# An antibody Fv against a Flavobacteriaceae STAS/SEC14 domain-containing protein

The surface covered by this antibody is compact: a stretch of helix, the loop and strand end that lead into it, and a lysine on a neighbouring loop. It belongs to a STAS/SEC14 domain-containing protein from Flavobacteriaceae, and it offers a mixture of aromatic, aliphatic, polar and positively charged side chains.

Target sequence: MSFTSKTIDLGFIVMELTEHCVTATVKEGVLIELEHIAALHEVFAEYYSERSFGYIDNRINQYAINLNPELYNTRYAKMVGIAIVCYTYNCIKNANFEKTFYNWPFGVFKDLDEAKSWIEKLIAEEK

Starting Fv: VH: QITLKESGPTLVKPTQTLTLTCTFSGFSISDPNVDVSWIRQPPGKALEWLALITDDDFTSNNPSLKSRLTVTKDTSKNQVVLTMTNMDPVDTATYYCARINTPYTFDYWGQGTLVTVSS VL: DIQMTQSPSSLSTSVGDRVTITCRASQGIGKYLAWYQQKPGKAPKLLIYEASSLQSGVASRFSGSGSGTDFTFTISSLQPEDVATYFCQQSSGLTWTFGQGTKLEIK

This is the structural model for those sequences.
């Protein structure tokens, strides 16, 4: 019935896993490539193979993503959406530009509680 | 030529809701990177930032007022709309709309509209 | 909740004098600071952005410097048309704030 939260540190990212949310913080100065996405999918396969979840990118730190359309179009089947949490105006503008590359539910938020509520709504709707 | 013009009531009673519009000329509010902010200034006092809305409809409100403020767009009228609930005499001010420029400054301002909240 | 404190609150000086106004942020804001000029009955006018960059069409006697928490606005040689109130404004986060203003007069 209950899901015990876990923390996983892959070196480039720290993830808090809960029943329906992965809250991730990419470390300062990282450049995200396809190999990093593959590492995330291995974690998803281990913990979320049989349950739906949302991914929350908690952008506390500055990092970069290699602008490769395949990176943004690679989706894990049980992931219902991606939420970006921003703390600066520039982050908001960048996330909204990234949204144009992503073909699935993609939300931009100013705090974690809003992001988590949005994820719970998506799971309830299973769209 | 880009211009912004505020319009709405100049007199509001306490507890009423204020609705102000900012009308763009020279640009469409649907254009990319047209971001707008509302700012007010009580007579003889400092400027106070109220809220912003981005071209993608993201909003951020002054935390001291956030539950009272709503900013929306009306694309059919080329307007940005500020709604402020539960008006009080301390809310008497000149209200401005302004375009946000990169990097995060106000380069075009409307001329302002004075709103008086009578006791 | 970043507070901006300007000094002085008012200043009276002579044409040709150098004017200095300071602005202090309650926490680090990098270079996300702007300076505005406001004349009575008018909307503010942007003078300086990113702490030190001069807005297009603004006279070269205006300048800005600083980063982090301490910022300075300078008029190198005061002109009669510079009588106004000057405001700093920070934009480092998602909520933005103005300083309380500095009234500048010519004696």
């Amino acid at each position: 019935m209950s899901f015990t939260s876990k923390t996983i540190d892959l070196g480039f990212i720290v993830m808090e896993l809960t029943e329906h949310c992965v809250t991730a913080t990419v470390k300062e100065g990282v450049l995200i490539e396809l190999e990093h996405i593959a590492a995330l999918h291995e974690v998803f396969a281990e913990y979320y193979s049989e349950r739906s979840f949302g991914y929350i990118d908690n952008r506390i730190n500055q990092y970069a993503i290699n602008l490769n359309p395949e990176l943004y179009n690679t989706r894990y089947a049980k992931m219902v959406g991606i939420a970006i949490v921003c703390y600066t105006y520039n982050c908001i503008k960048n996330a909204n530009f990234e949204k144009t590359f992503y073909n699935w539910p993609f939300g931009v938020f100013k705090d974690l509680d809003e992001a988590k509520s949005w994820i719970e709504k998506l799971i309830a709707e299973e769209k | 030529q880009i211009t912004l013009k505020e319009s709405g009531p100049t007199l509001v009673k306490p507890t009423q809701t204020l609705t102000l519009t900012c009308t763009f000329s020279g640009f469409s509010i649907s254009d990319p990177n047209v971001d707008v902010s509302w700012i007010r200034q009580p007579p003889g006092k400092a400027l106070e930032w109220l809220a912003l809305i981005t071209d993608d409809d993201f909003t951020s409100n002054n935390p001291s007022l956030k539950s009272r403020l709503t900013v929306t767009k009306d694309t059919s009228k080329n307007q940005v709309v500020l709604t402020m609930t539960n008006m009080d005499p301390v809310d008497t001010a000149t209200y401005y709309c302004a375009r946000i420029n990169t990097p995060y400054t106000f380069d075009y301002w409307g001329q302002g509209t004075l709103v008086t909240v009578s006791s | 909740d970043i507070q901006m404190t300007q000094s002085p609150s008012s200043l009276s000086t002579s044409v040709g004098d150098r004017v200095t106004i300071t602005c202090r942020a309650s926490q680090g804001i990098g270079k996300y600071l702007a300076w505005y000029q406001q004349k009575p009955g008018k909307a503010p006018k942007l003078l300086i952005y990113e702490a030190s960059s001069l807005q297009s069409g603004v006279a070269s006697r205006f300048s800005g410097s600083g980063s982090g928490t301490d910022f300075t606005f300078t008029i190198s040689s005061l002109q009669p048309e510079d009588v106004a109130t000057y405001f700093c404004q920070q934009s480092s986060g998602l909520t933005w704030t103005f300083g309380q203003g500095t009234k500048l007069e010519i004696k």

Binder residues carry H: for the heavy chain or L: for the light chain, and target residues have no prefix. Numbering is sequential along each chain. All structures and binding outcomes described here come from computation, not from measurement.

At the start, Tyr89 on the target helix lies among H:Asp35, H:Leu52, H:Ile100, H:Tyr104 and L:Trp96. One turn along, Lys93 meets H:Asn33, H:Asp35 and H:Asp55. Each trial edits the working design, the best variant so far, and is compared with it.

## Trial 1: H:D55Q

H:D55Q, in CDR-H2, leaves predicted affinity about the same. The aspartate forms a salt bridge with Lys93, whereas neutral glutamine finds no lasting contact, and H:Asn33 also loses its hydrogen bond to that lysine. H:Asp35 keeps its own salt bridge and now packs against Lys93, which may cushion the loss. The edit is not kept.

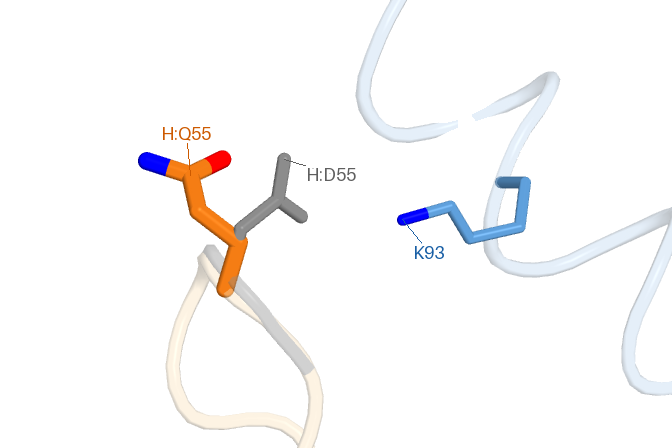
H:D55Q beside Lys93, with the old side chain in gray, the new one in orange and the target in blue. Each close-up shows one of several predicted models, with close polar atoms joined by dashes; the text counts only contacts that most of the models share.

## Trial 2: L:S92K

With L:S92K in CDR-L3, predicted affinity hardly moves. Serine only grazes Thr88, while the longer lysine rests against it. That added contact alone appears to be worth little, and serine stays.

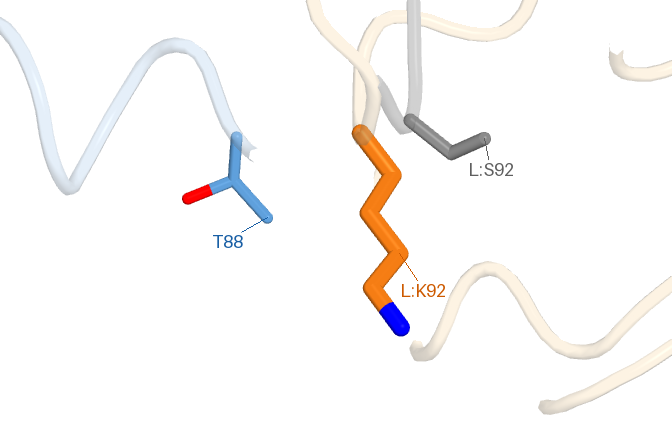
L:S92K with target residue Thr88.

## Trial 3: H:D56S

Predicted affinity rises with H:D56S in CDR-H2. Aspartate lies against Asn96 on the helix, and serine preserves this contact while adding a hydrogen bond. A small hydroxyl group, able to donate as well as accept, plausibly suits the neutral asparagine better than a carboxylate that is costly to strip of water. The edit enters the working design.

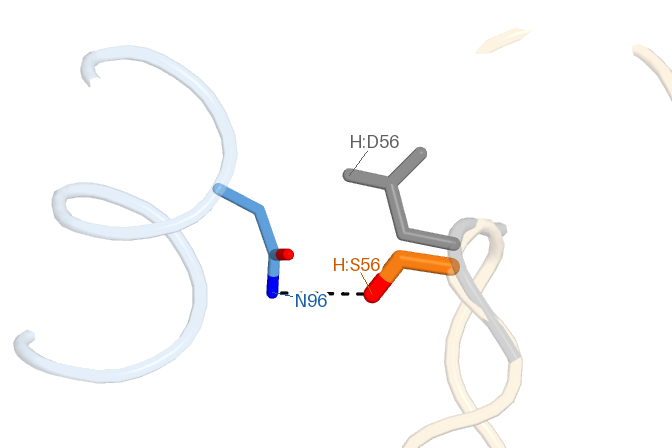
H:D56S with target residue Asn96.

## Trial 4: L:I29V

L:I29V shortens a CDR-L1 side chain with no clear effect on predicted affinity. Neither isoleucine nor valine keeps in touch with the target, so the missing carbon takes nothing directly from the interface. Isoleucine is retained.

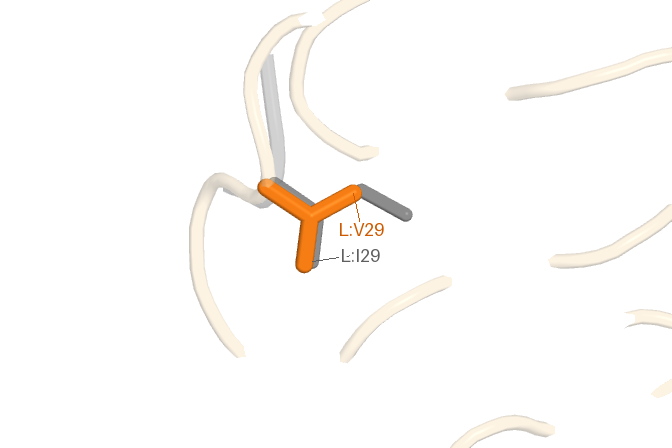
L:I29V, with no target residue near enough to draw.

## Trial 5: H:D35F

On making H:D35F in CDR-H1, predicted affinity falls. The aspartate packs against both Tyr89 and Lys93, with a hydrogen bond to the first and a salt bridge to the second. Phenylalanine retains only the packing with Tyr89.

The effects spread: H:Asp55 loses its salt bridge, H:Ser56 its packing with Asn96, and H:Ile100 its packing with Tyr89. New contacts to Tyr89 from H:Phe58, H:Ser60 and the L:Leu94 backbone apparently cannot compensate for the weakened hold on Lys93. Aspartate stays.

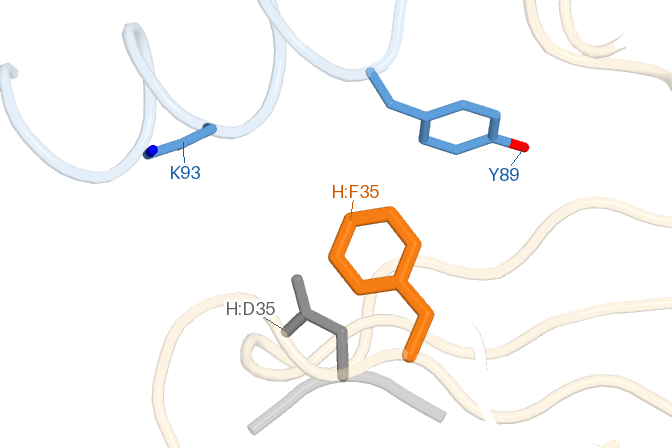
H:D35F with target residues Tyr89 and Lys93.

## Trial 6: H:S56T

H:S56T holds predicted affinity level. Like serine, threonine touches Asn96 and hydrogen-bonds to it, which suggests that the shared hydroxyl matters and the extra methyl is merely tolerated. The working design keeps serine.

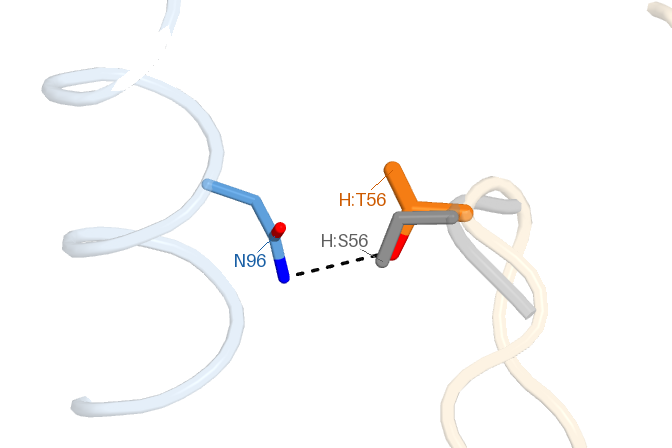
H:S56T with target residue Asn96.

## Trial 7: H:Y104F

Predicted affinity is essentially unchanged by H:Y104F in CDR-H3. Either ring lies against Tyr89 and Asn90. The hydrogen bond to Asn90 disappears with the edit, while a backbone hydrogen bond forms between L:Gly93 and Tyr89. The hydroxyl may contribute little, or the two changes may offset each other. Tyrosine remains.

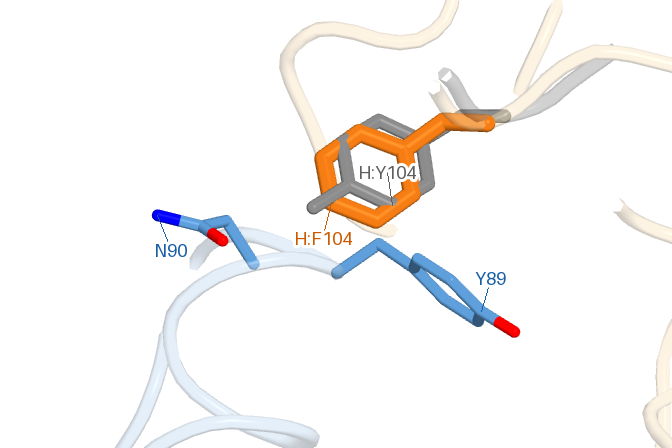
H:Y104F with target residues Tyr89 and Asn90.

## Trial 8: L:G93P

L:G93P, in CDR-L3, makes predicted affinity fall. Glycine brushes Tyr87, Thr88 and Tyr89, but proline brushes only Tyr87, although L:Leu94 gains contact with Tyr89. Proline restricts the backbone and has no amide hydrogen to donate, so it may hinder the close fit of this loop to the target. The edit is dropped.

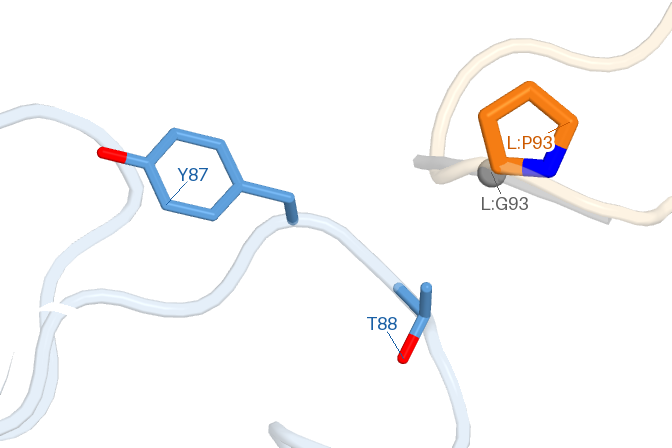
L:G93P with target residues Tyr87 and Thr88.

## Trial 9: H:F58Y

Predicted affinity falls when H:F58Y adds a hydroxyl in CDR-H2. Both rings pack against Ile92 and Lys110, and the variant even gains a backbone hydrogen bond between L:Gly93 and Tyr89, so the contacts do not explain the result. One possibility is that the hydroxyl is partly buried without a partner. Phenylalanine is kept.

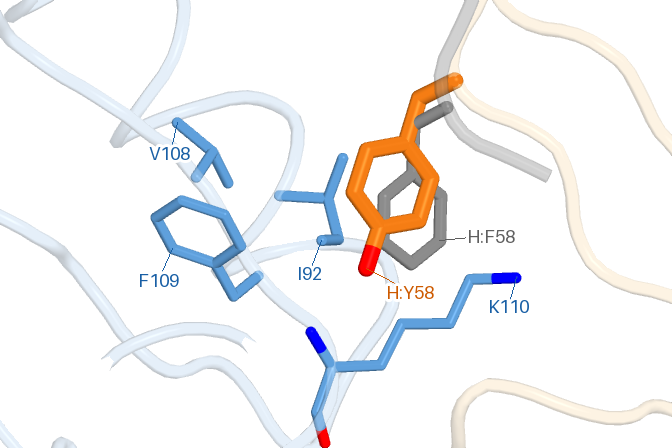
H:F58Y with target residues Ile92, Val108, Phe109 and Lys110.

## Trial 10: H:D35P

With H:D35P, predicted affinity falls steeply. The variant cannot be placed reliably on the target, so its contacts are unknown. Proline cannot supply the side-chain hydrogen bond to Tyr89 or the salt bridge to Lys93. It may also distort the CDR-H1 backbone, which would account for a heavier penalty than phenylalanine incurs. Aspartate again stays.

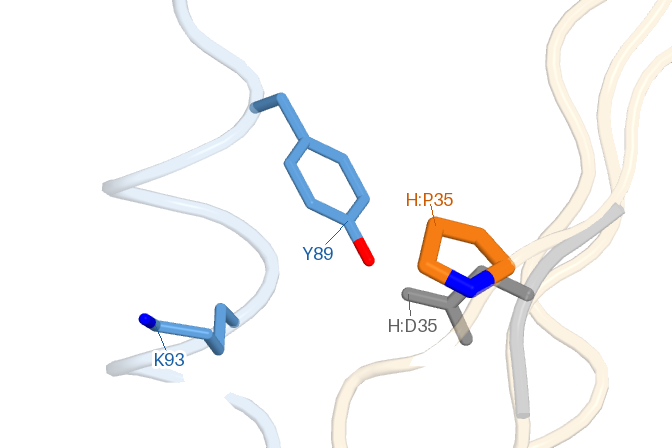
H:D35P with target residues Tyr89 and Lys93.

## Trial 11: L:G93S

L:G93S makes little difference to predicted affinity. Serine skims Tyr87, Thr88 and Tyr89 as glycine does, and L:Leu94 now reaches Ile92. The position evidently accepts a small side chain, so the earlier penalty probably reflects the particular constraints of proline. Glycine is retained.

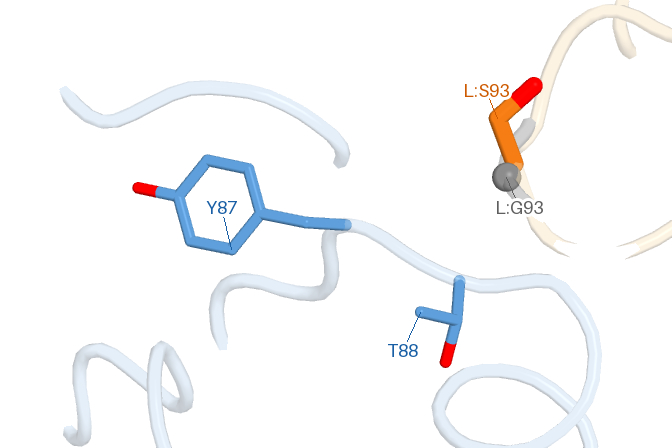
L:G93S with target residues Tyr87 and Thr88.

## Trial 12: H:N33D

After H:N33D in CDR-H1, predicted affinity stays much as it is. The hydrogen bond to Lys93 becomes a salt bridge, but that lysine already pairs with H:Asp35 and H:Asp55. Further attraction may be cancelled by repulsion among the carboxylates. The edit is not carried forward.

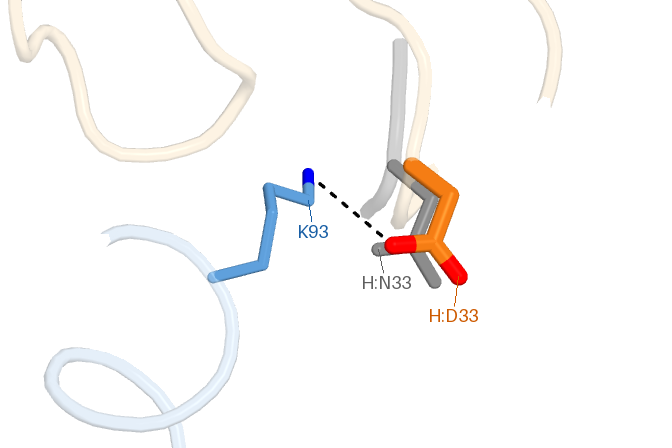
H:N33D with target residue Lys93.

## Trial 13: H:T105G

H:T105G, in CDR-H3, brings a rise in predicted affinity. Neither threonine nor glycine makes a persistent target contact here. Elsewhere, L:Leu94 gains packing with Ile92 and H:Thr54 loses packing with Tyr89. These shifts offer no clear explanation, since the same Ile92 contact accompanies L:G93S without benefit. Glycine may act indirectly by letting the loop settle more comfortably. The working design takes the edit.

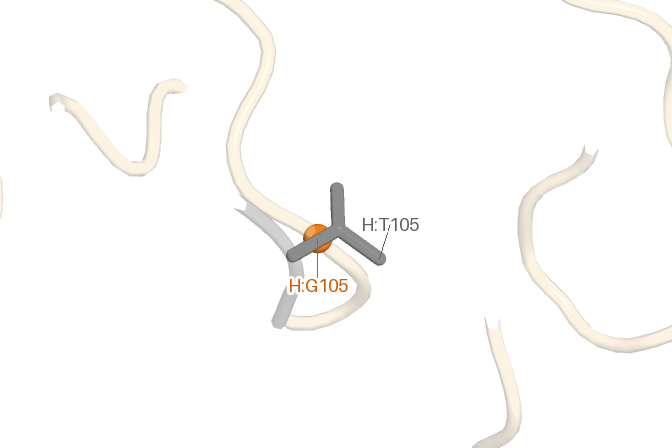
H:T105G, with no target residue close enough to show.

## Trial 14: L:S92F

Predicted affinity rises with L:S92F. Where serine only grazes Thr88 and Tyr89, phenylalanine packs against Thr88 and its backbone hydrogen-bonds to that of Tyr89. H:Asn33 meanwhile loses its bond to Lys93. Lysine also reaches Thr88 in an earlier working design without a gain, so the advantage probably lies in the aromatic ring, the backbone bond, or both. The edit is kept.

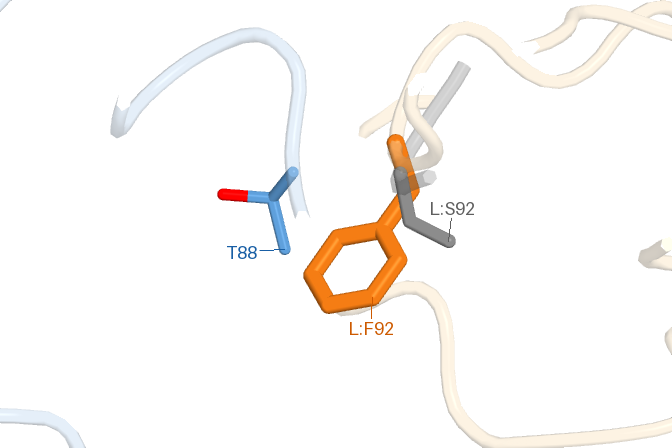
L:S92F with target residue Thr88.

## Trial 15: L:I29V

Repeated in the current working design, L:I29V leaves predicted affinity about where it is. Both side chains still lack a stable contact with the target, and isoleucine stays.

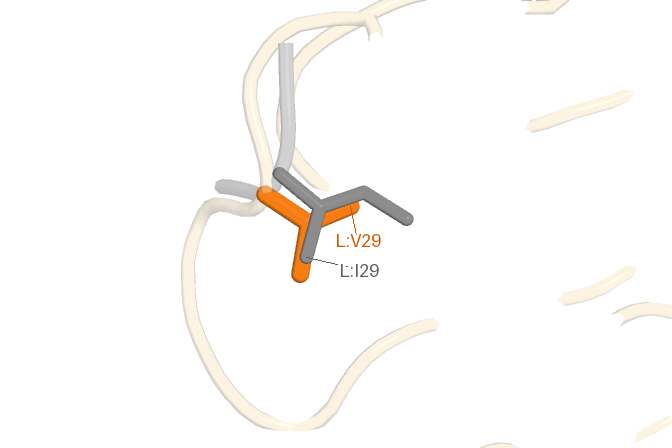
L:I29V, with no target residue within drawing distance.

## The resulting design: H:D56S, H:T105G and L:S92F

The best design of the series combines these three edits. Its predicted affinity is far above that of the start, and its interface is modelled with moderate confidence.

Final Fv: VH: QITLKESGPTLVKPTQTLTLTCTFSGFSISDPNVDVSWIRQPPGKALEWLALITDSDFTSNNPSLKSRLTVTKDTSKNQVVLTMTNMDPVDTATYYCARINTPYGFDYWGQGTLVTVSS VL: DIQMTQSPSSLSTSVGDRVTITCRASQGIGKYLAWYQQKPGKAPKLLIYEASSLQSGVASRFSGSGSGTDFTFTISSLQPEDVATYFCQQSFGLTWTFGQGTKLEIK

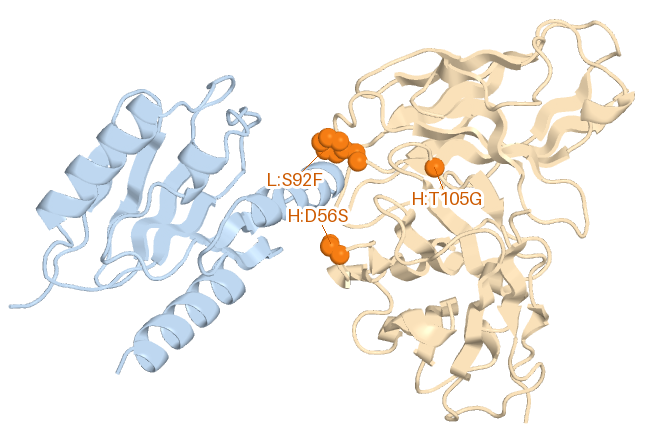
The whole complex, with the target in pale blue, the binder in pale orange and the edits H:D56S, H:T105G and L:S92F as orange spheres.

## What this target wants from a binder

The predictions favor a binder that encloses Tyr89 and pairs Lys93 with negative charge. H:Asp35 serves both purposes, and neither substitute tried matches it. H:Leu52 and L:Trp96 supply nonpolar surface around the tyrosine. The salt bridge from H:Asp55 appears dispensable, and another acid at H:33 adds no clear benefit.

Around this centre, the predictions favor a small hydroxyl side chain at H:56 for Asn96, and phenylalanine at H:58 against Ile92 and Lys110. In CDR-L3 they favor phenylalanine at L:92 against Thr88 and glycine or serine at L:93. In the final model the backbone at both positions bonds to Tyr89, while L:Leu94 spans Tyr87, Thr88, Ile92 and Lys110. Away from direct contact, glycine is preferred to threonine at H:105.

The changes to avoid, on these predictions, are phenylalanine and especially proline at H:35, proline at L:93, and a hydroxyl on the ring at H:58.